# Reading a Designed Interface: A Minibinder Against a PqqD Family Protein

Target, a PqqD family protein from Thermosulfurimonas marina (possibly one domain of it): MKLSRLAISDEGFVFDPETGNAYTVNETGLLVLKALREGKSPPEIAQALSEKYEISPGAALRDIEEFLEILRRYHLWEGKTDG

Starting binder, a 94-residue minibinder: SEEEEENEVLSVEELAELIKKIVEIMREAARKNKKGDGIQPPKEYQEEFKRAGRRAIRAFKKLSEKEREEVFKKVEEEYGKSSAFREFKRVLQQ

In silico complex, binder last:
Amino acid sequence: MKLSRLAISDEGFVFDPETGNAYTVNETGLLVLKALREGKSPPEIAQALSEKYEISPGAALRDIEEFLEILRRYHLWEGKTDG
Amino acid sequence: SEEEEENEVLSVEELAELIKKIVEIMREAARKNKKGDGIQPPKEYQEEFKRAGRRAIRAFKKLSEKEREEVFKKVEEEYGKSSAFREFKRVLQQ
Repeated sequence: MKLSRLAISDEGFVFDPETGNAYTVNETGLLVLKALREGKSPPEIAQALSEKYEISPGAALRDIEEFLEILRRYHLWEGKTDG
Repeated sequence: SEEEEENEVLSVEELAELIKKIVEIMREAARKNKKGDGIQPPKEYQEEFKRAGRRAIRAFKKLSEKEREEVFKKVEEEYGKSSAFREFKRVLQQ
């Protein structure tokens, strides 16, 4: 996965050395990015977020899938999302 | 020019200072976008970061292993606990 090559600081700066592009990410997005880089699946991440923020796992999963679609548009994610 | 940048040689001290500048850009850009939604380009920092980062990566590749260690030692004196530096260092070592 392309995420392993990224520089991801604890403050939320993201750098892709392959393209030279940089991004900033908010606190929730940072948690999601780090979990994805660790190999966690979207459902696993959704469960963790639902517990941390006291929201439904379904809502968390939809937020994660939307985030993945944005990553795909930036060419940072090549994995498939079911929707 | 890109050809001139590709052939540029920086001393250990010059590259250490450039990396410190890059780390500060990373920290400031992230701080300004902390409450935004999702993920986005760093706005006014993008071109400065790209230029400085490309210059640092190219210069770093020209250094010997000993010089590379010296650069990191100099940066670590000020930024040894910075996650931004840790992550940029990892990129340089790829």

## The site

PqqD proteins are best known for binding a peptide during biosynthesis of the cofactor pyrroloquinoline quinone. The structures described here were modelled, and every reported effect on binding is a computed estimate, not a laboratory measurement.

The target offered three kinds of surface. One was nonpolar and rich in aromatics: F13, F15 and A22 on its strands, then Y23 and V25 beside the helical residues F67, I70, L71 and Y74. A second was charged, with D10 and E11 in a loop and R37 on a helix. The third was exposed strand backbone, open to hydrogen bonding.

The starting binder met the first surface with M26, A29 and A30 on its helix 2, F49 on helix 3, and I39 on its short strand. Q40 shared a backbone-to-backbone hydrogen bond with the target's T24, and G38 shared one with N26. On helix 5, binder residues R86 and E87 formed salt bridges with the target's D10 and R37. Each candidate below changed the best design so far, called the parent.

## M26Q and F49W

Adding M26Q and F49W to the binder was predicted to make binding no different, so the parent stayed as it was. On helix 2, M26 had rested against the target's F13, and Q26 did the same. On helix 3, F49 had touched the target's F13, F15 and A22; W49 kept all three and added a side-chain hydrogen bond to the backbone of G20. Elsewhere, binder residue K50 lost its contact with G20, I57 lost F15, and E87 lost a hydrogen bond to the backbone of I8. Tryptophan is also large and aromatic, which may be why it could stand in for phenylalanine here.

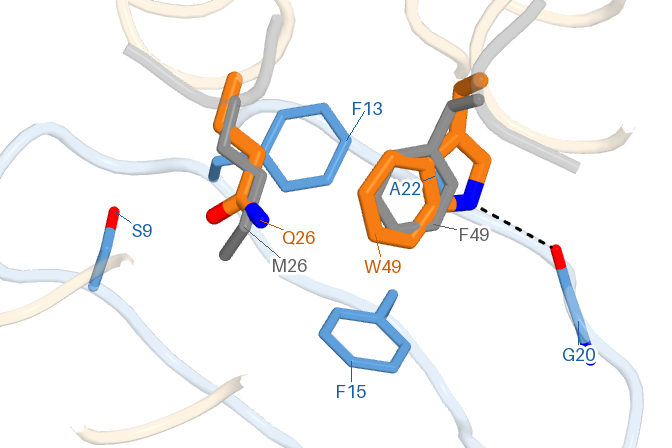
Close-up of F49W and M26Q beside target residues S9, F13, F15, G20 and A22, with the old side chains in gray, the new ones in orange and the target's residues in blue. Only one of the repeated predictions is pictured each time, with dashes for its possible hydrogen bonds; the description keeps to bonds found in a majority of the models.

## P42N and R90K

The predicted grip of the P42N, R90K variant on the target loosened greatly, and the parent was kept. P42, in the loop after the binder's strand, had lain against the target's A22 and Y23. N42 gained a backbone-to-backbone hydrogen bond with A22 and touched Y23 and T24. On helix 5, the R90 side chain had hydrogen-bonded to the backbone of the target's S4 and L6, while sitting near the like-charged R37; K90 made no steady contact. One plausible reason for the decline is that polar asparagine suits the nonpolar surface around A22 and Y23 poorly, but the two substitutions were not separated.

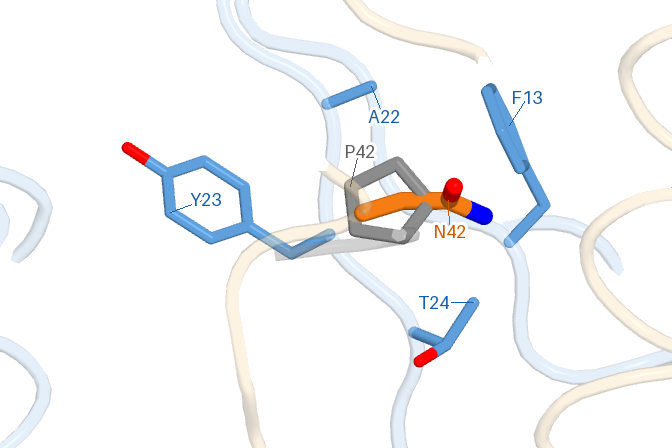
Close-up of P42N beside target residues F13, A22, Y23 and T24.

## A29R, F49V and K50N

Upon A29R, F49V and K50N, the complex with the target was predicted to form much less readily, and the parent remained. A29, on helix 2, had touched the target's F13; R29 only grazed T24. F49 had covered F13, F15 and A22, whereas V49 made no more than marginal contact with G20 and A22. K50, also on helix 3, had touched G20 and hydrogen-bonded to N21; N50 touched N21 and hydrogen-bonded to the backbone of A22. Valine is smaller than phenylalanine, and the loss of both aromatic contacts at position 49 probably contributed, though no single substitution can be blamed.

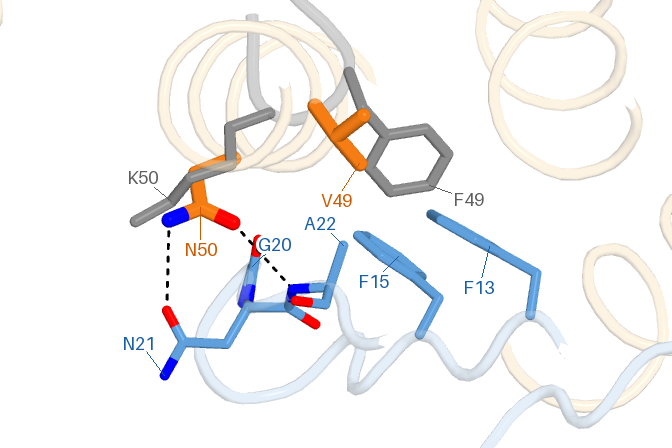
Close-up of K50N and F49V beside target residues F13, F15, G20, N21 and A22.

## G38S and E87V

With G38S and E87V made, recognition of the target was predicted to deteriorate plainly, and the parent stood. S38 kept the backbone-to-backbone hydrogen bond that G38 had formed with the target's N26, and also touched F67. On helix 5, E87 had formed a salt bridge with the target's R37, hydrogen-bonded to the backbone of I8, and touched A7 and I8. V87 touched A7, I8 and S9 but lost both polar interactions. Valine carries no charge to pair with R37, a likely part of the decline.

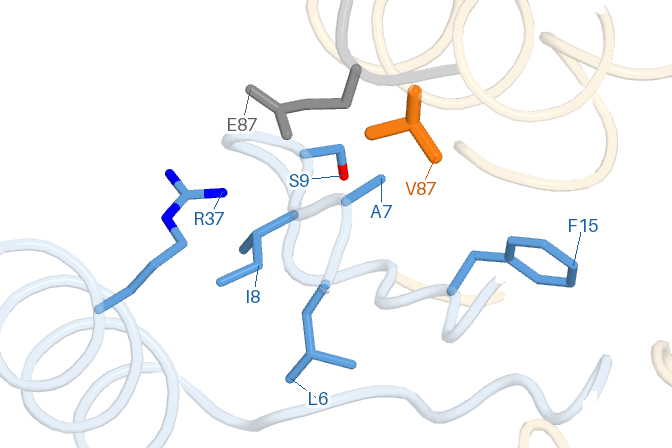
Close-up of E87V beside target residues L6, A7, I8, S9, F15 and R37.

## R27H and D37K

Predicted affinity annotation (R27H, D37K): plain improvement over the parent, so both substitutions were carried forward. On helix 2, R27 had scarcely reached the target's E11, while H27 made firm contact with it. In the loop before the binder's strand, D37 and its replacement K37 alike had only marginal contact with N26. Elsewhere, binder residue Q46 gained contact with A22, S83 lost a hydrogen bond to E11, and V91 lost A7. The new histidine contact may have helped, but with gains and losses this mixed, the contacts do not settle the reason.

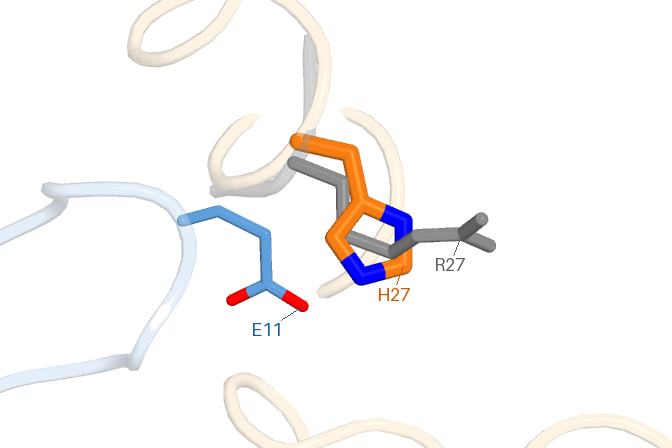
Close-up of R27H beside target residue E11.

## A29M and K34Q

Assuming the binder acquired A29M and K34Q, the complex was predicted to be much less stable, and the parent, now with H27 and K37, was retained. M29 touched the target's F13 just as A29 had. In the loop, K34 and Q34 each came only marginally close to N26. The listed contacts therefore do not explain so large a decline. Methionine is much bulkier than alanine, so crowding on helix 2 is a possible cause, though K34Q also removed a charge.

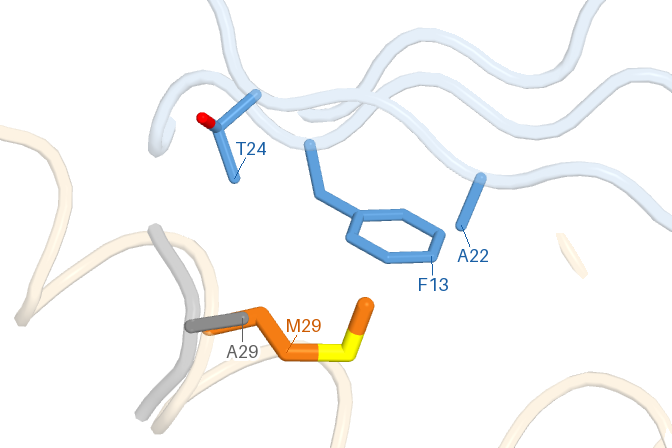
Close-up of A29M beside target residues F13, A22 and T24.

## G36A and S83M

Adding G36A and S83M to the binder was predicted to make binding much weaker, and the parent was unchanged. G36, in the loop before the strand, had used its backbone to hydrogen-bond to the target's N26; A36 kept only marginal contact. On helix 5, the S83 side chain had hydrogen-bonded to the backbone of D10. M83 still touched S9 and D10 but lost that bond, and the nearby salt bridge between the binder's R86 and D10 disappeared too. Methionine's nonpolar side chain probably suits this polar, acidic corner badly, although G36A may share the blame.

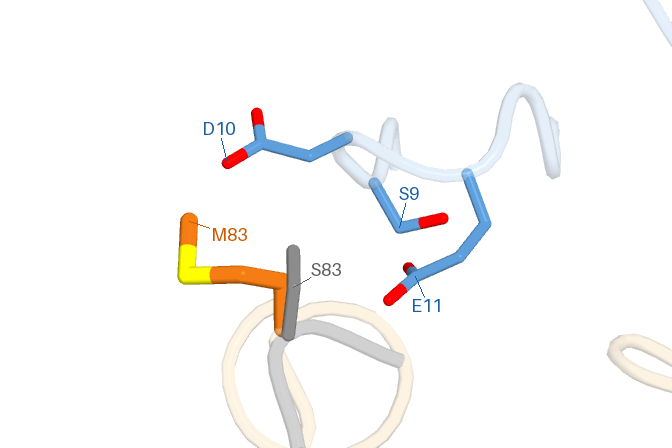
Close-up of S83M beside target residues S9, D10 and E11.

## R54F and R90Q

The predicted grip of the R54F, R90Q variant on the target tightened plainly, and this candidate became the parent. On helix 3, R54 had made no steady contact, whereas F54 lay against the target's T19 and G20. On helix 5, R90 had hydrogen-bonded to the backbone of L6 near the like-charged R37; Q90 made no steady contact. The binder's E87 lost its contact with A7 and its hydrogen bond to I8, while M26 gained F15. The nonpolar contact from F54 is a reasonable explanation, though relief of the repulsion near R37 cannot be excluded.

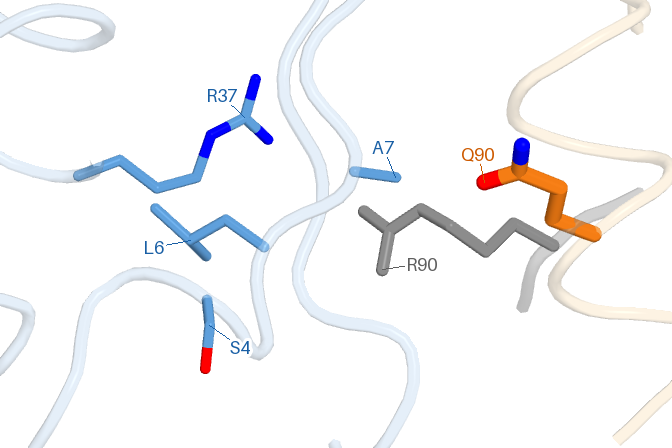
Close-up of R90Q beside target residues S4, L6, A7 and R37.

## P41A and F49L

Upon P41A and F49L, the complex was predicted to form less readily, by a plain margin, and the parent, now with F54 and Q90, was kept. On the binder's strand, P41 had touched the target's Y74; A41 did so too and added a hydrogen bond from its backbone. On helix 3, F49 had touched F13, F15 and A22, but L49 kept only F13. Leucine is smaller than phenylalanine and not aromatic, so the reduced cover at position 49 is a likely contributor, though not an isolated one.

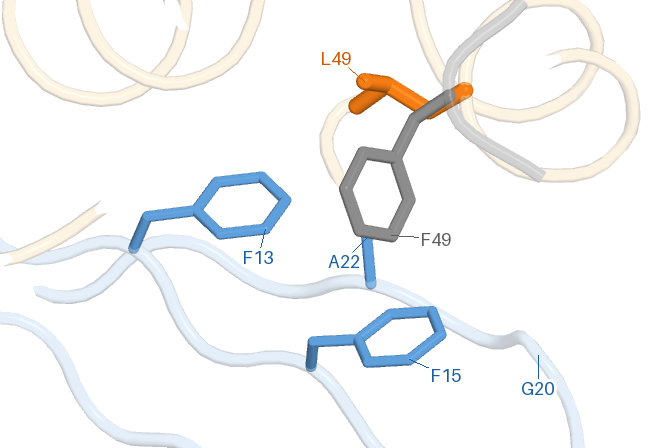
Close-up of F49L beside target residues F13, F15, G20 and A22.

## F49M and K50L

With F49M and K50L made, recognition of the target was predicted to deteriorate greatly, and the parent stayed. M49 kept contact with the target's F13 but lost F15 and A22. Next to it, K50 had touched G20 and hydrogen-bonded to N21, whereas L50 merely skimmed G20. The binder's Q46 also lost its hydrogen bond to the backbone of A22. Leucine cannot hydrogen-bond through its side chain, so the loss at N21 may have mattered, but the pair leaves the blame undivided.

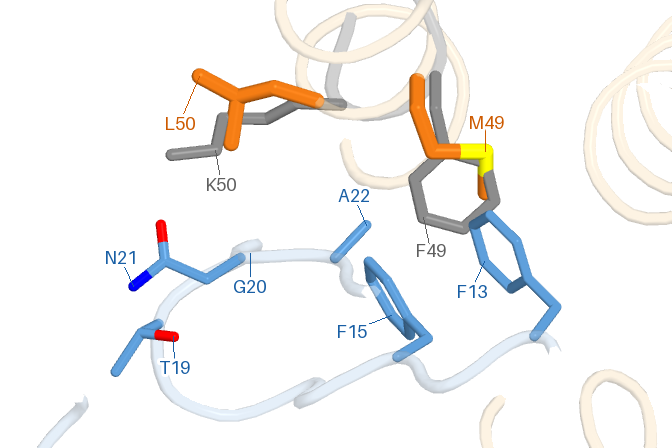
Close-up of F49M and K50L beside target residues F13, F15, T19, G20, N21 and A22.

## A30L and F49W

Predicted affinity annotation (A30L, F49W): large decline from the parent, which was left unaltered. On helix 2, A30 had touched the target's E11 and G12; L30 touched those plus F13 and T24. W49 matched F49's contacts with F13, F15 and A22. The losses lay elsewhere: binder residue H27 gave up its hydrogen bond to E11, and N33 gave up two with T24. Leucine's greater size may have disturbed this closely fitted helix, but that remains a guess, since the substituted residues themselves lost no contacts.

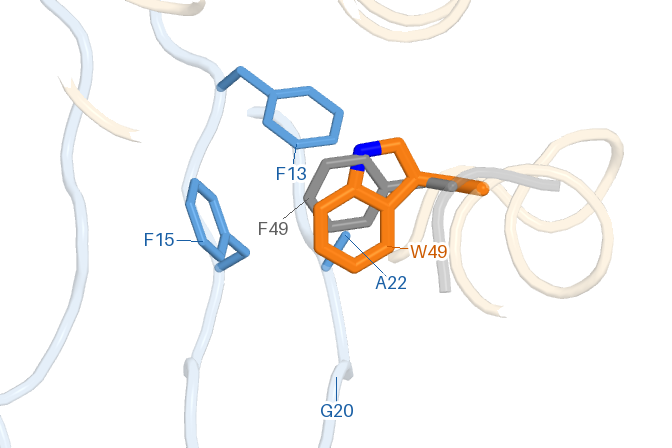
Close-up of F49W beside target residues F13, F15, G20 and A22.

## P42T, F49L and A84T

Assuming the binder acquired P42T, F49L and A84T, the complex was predicted to be much less stable, and the parent held. T42 kept P42's contacts with the target's A22 and Y23 and added hydrogen bonds to the backbone of A22. L49 again kept only F13 of the three contacts F49 had made. On helix 5, A84 had hydrogen-bonded to E11 through its backbone; T84 did too, and its side chain added bonds to S9 and E11. Extra hydrogen bonds did not rescue the candidate, and the smaller cover at position 49 may be part of the reason.

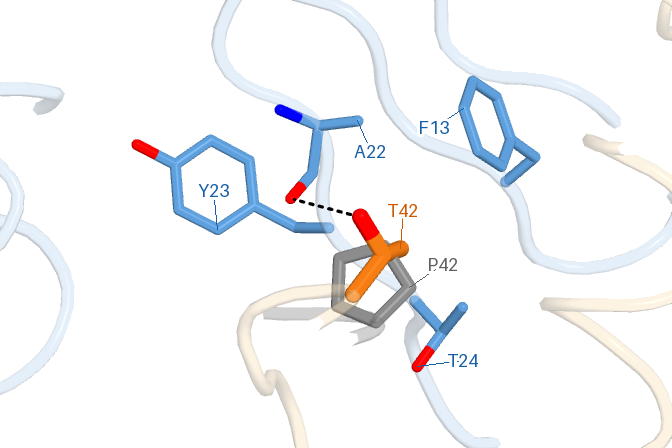
Close-up of P42T beside target residues F13, A22, Y23 and T24.

## Q40E and F49I

Adding Q40E and F49I to the binder was predicted to make binding much weaker, and the parent was kept. On the strand, E40 preserved the backbone hydrogen bonds that Q40 had formed with the target's T24. I49 still touched F13, F15 and A22, as F49 had. The losses were at other binder residues: H27 and S83 each lost a hydrogen bond to E11, and N33 lost one to the backbone of T24. The contacts at the two substituted positions do not explain the size of the decline.

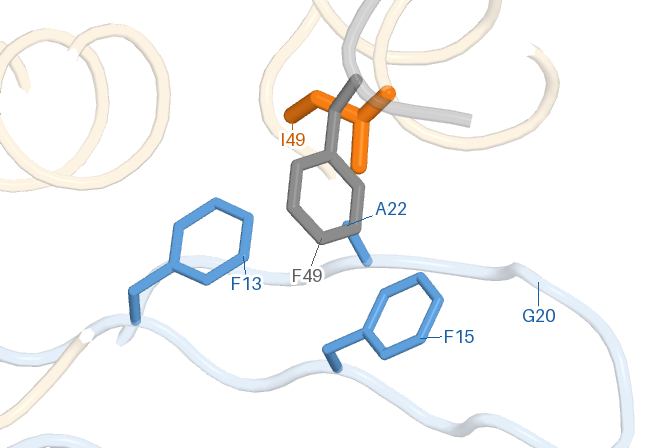
Close-up of F49I beside target residues F13, F15, G20 and A22.

## A29G, P42A and F49M

The predicted grip of the A29G, P42A, F49M variant on the target tightened plainly, and all three substitutions entered the parent. G29 had only marginal contact with the target's F13 and T24, where A29 had touched F13 firmly. A42 kept P42's contacts with A22 and Y23, added F13, and formed a backbone-to-backbone hydrogen bond with A22. M49 this time held F13, F15 and A22. The binder's Q46 also gained a hydrogen bond to the backbone of G20, while H27 lost its contacts with E11. Small, nonpolar alanine suits the surface at A22 and Y23, a likely but unisolated contribution.

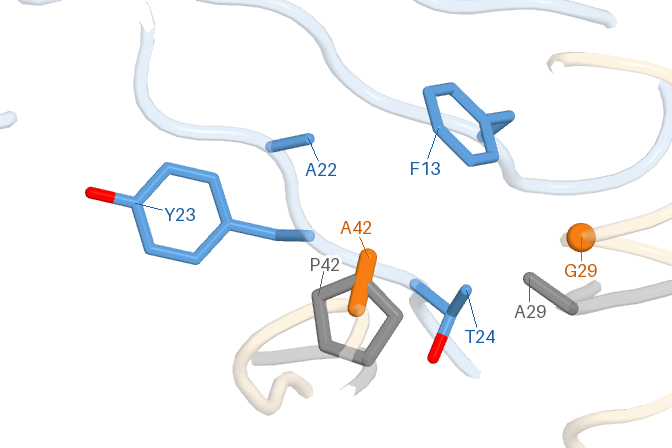
Close-up of P42A and A29G beside target residues F13, A22, Y23 and T24.

## M26Q and K50F

Upon M26Q and K50F, the complex was predicted to form much less readily, and the parent, now with G29, A42 and M49, remained. Q26 touched the target's F13 as M26 had, and F50 touched G20 as K50 had. Elsewhere, the binder's I57 lost P17 and Q94 lost a hydrogen bond to the backbone of R5, while Y45 gained F13 and F54 gained P17. These exchanges do not account for so large a decline. Replacing charged lysine with a bulky aromatic may be unfavorable here, but that is only an inference.

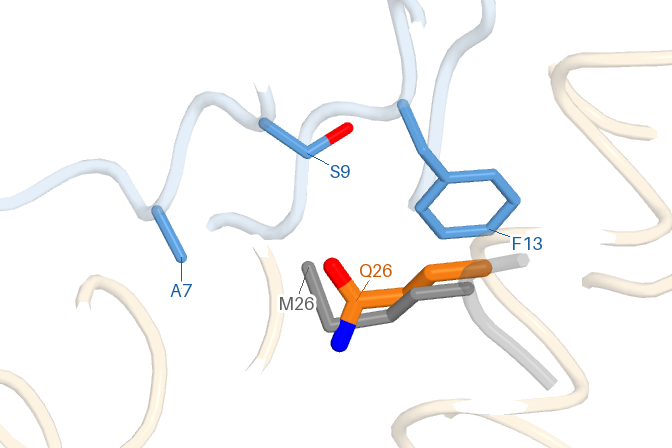
Close-up of M26Q beside target residues A7, S9 and F13.

## M26G and I39V

With M26G and I39V made, recognition of the target was predicted to deteriorate plainly, and the parent stood. G26 kept only a trace of M26's contact with the target's F13. On the strand, V39 held all of I39's contacts, with Y23, V25, F67, L71 and Y74, and added I70. Glycine has no side chain to cover F13, so the loss at position 26 is the more visible explanation, though valine's smaller size could also have played a part.

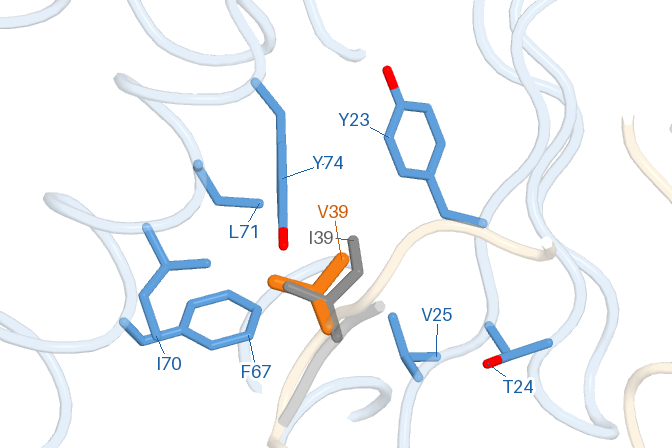
Close-up of I39V beside target residues Y23, T24, V25, F67, I70, L71 and Y74.

## F54T and A84Y

Predicted affinity annotation (F54T, A84Y): large decline from the parent, which was kept. F54 had touched the target's T19 and G20, and T54 made no steady contact. On helix 5, A84 had scarcely met S9, while Y84 touched S9 and E11 and hydrogen-bonded to E11. The binder's S83 lost its own hydrogen bond to E11, and Q94 lost contact with R5. Threonine is smaller and more polar than phenylalanine, so lost nonpolar cover at position 54 probably contributed.

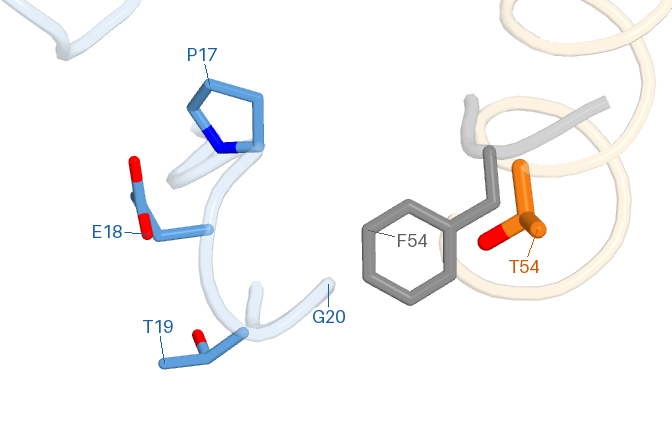
Close-up of F54T beside target residues P17, E18, T19 and G20.

## I39Q, K50S and R86L

Assuming the binder acquired I39Q, K50S and R86L, the complex was predicted to be plainly less stable, and the parent was unchanged. Q39 kept the target's Y23, V25 and Y74 but lost F67 and L71. S50 still touched G20. On helix 5, R86 had formed a salt bridge with D10 while lying near the like-charged K34; L86 made no steady contact. A polar side chain in a nonpolar pocket and a missing charge opposite D10 both fit the decline, and their shares are unknown.

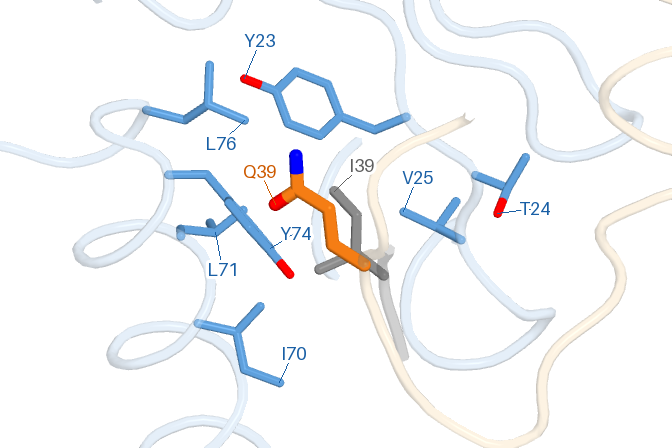
Close-up of I39Q beside target residues Y23, T24, V25, I70, L71, Y74 and L76.

## The final design

The best candidate was the one that brought in A29G, P42A and F49M on top of R27H, D37K, R54F and R90Q. It was predicted to bind far better than the starting design.

Final binder: SEEEEENEVLSVEELAELIKKIVEIMHEGARKNKKGKGIQPAKEYQEEMKRAGFRAIRAFKKLSEKEREEVFKKVEEEYGKSSAFREFKQVLQQ

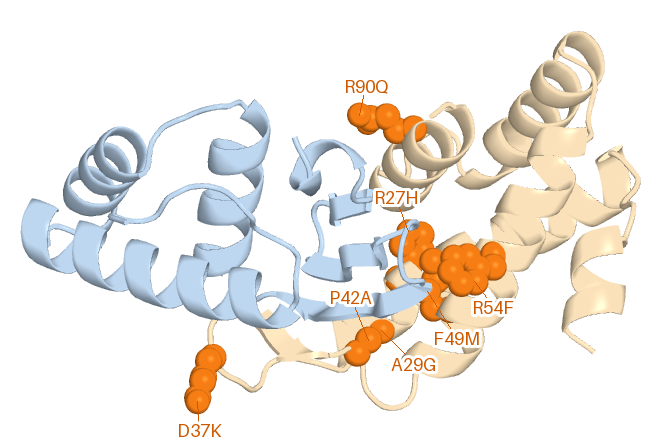
The whole final complex, with the target in pale blue, the binder in pale orange and the side chains that differ from the start as orange spheres.

## What this target wants from a binder

The predictions favor a nonpolar core. Position 39 should carry isoleucine, facing Y23, V25, F67, L71 and Y74 of the target; candidates with valine or glutamine there fared worse, though never as single changes. Position 49 needs a large nonpolar side chain over F13, F15 and A22. Phenylalanine and methionine both served in parents, but methionine failed alongside K50L, and tryptophan was neutral in one pairing and poor in another. Candidates with valine, leucine or isoleucine there all declined. Position 54 favors phenylalanine against T19 and G20.

Small residues look safest at positions 29, 30 and 42. Glycine at 29 and alanine at 42 arrived together in the best design, while larger side chains at 29 and 30, and polar ones at 42, appeared only in candidates that declined. At position 26, methionine is the steady choice over F13; glutamine was tolerated once but not twice.

Around the edge, charge and hydrogen bonding matter. The predictions favor glutamate at 87 to pair with R37, arginine at 86 to pair with D10, and serine at 83 to hydrogen-bond near D10 and E11. Lysine at 50 is best left alone, since all four replacements tried there came in candidates that declined.

What to avoid, then, is polarity in the core, bulk on the close-fitting part of helix 2, and loss of the charges facing D10 and R37. Counting contacts is not enough, because several candidates kept or gained them and still declined. Most substitutions were tried in company, so these lessons are best read as tendencies to test one change at a time.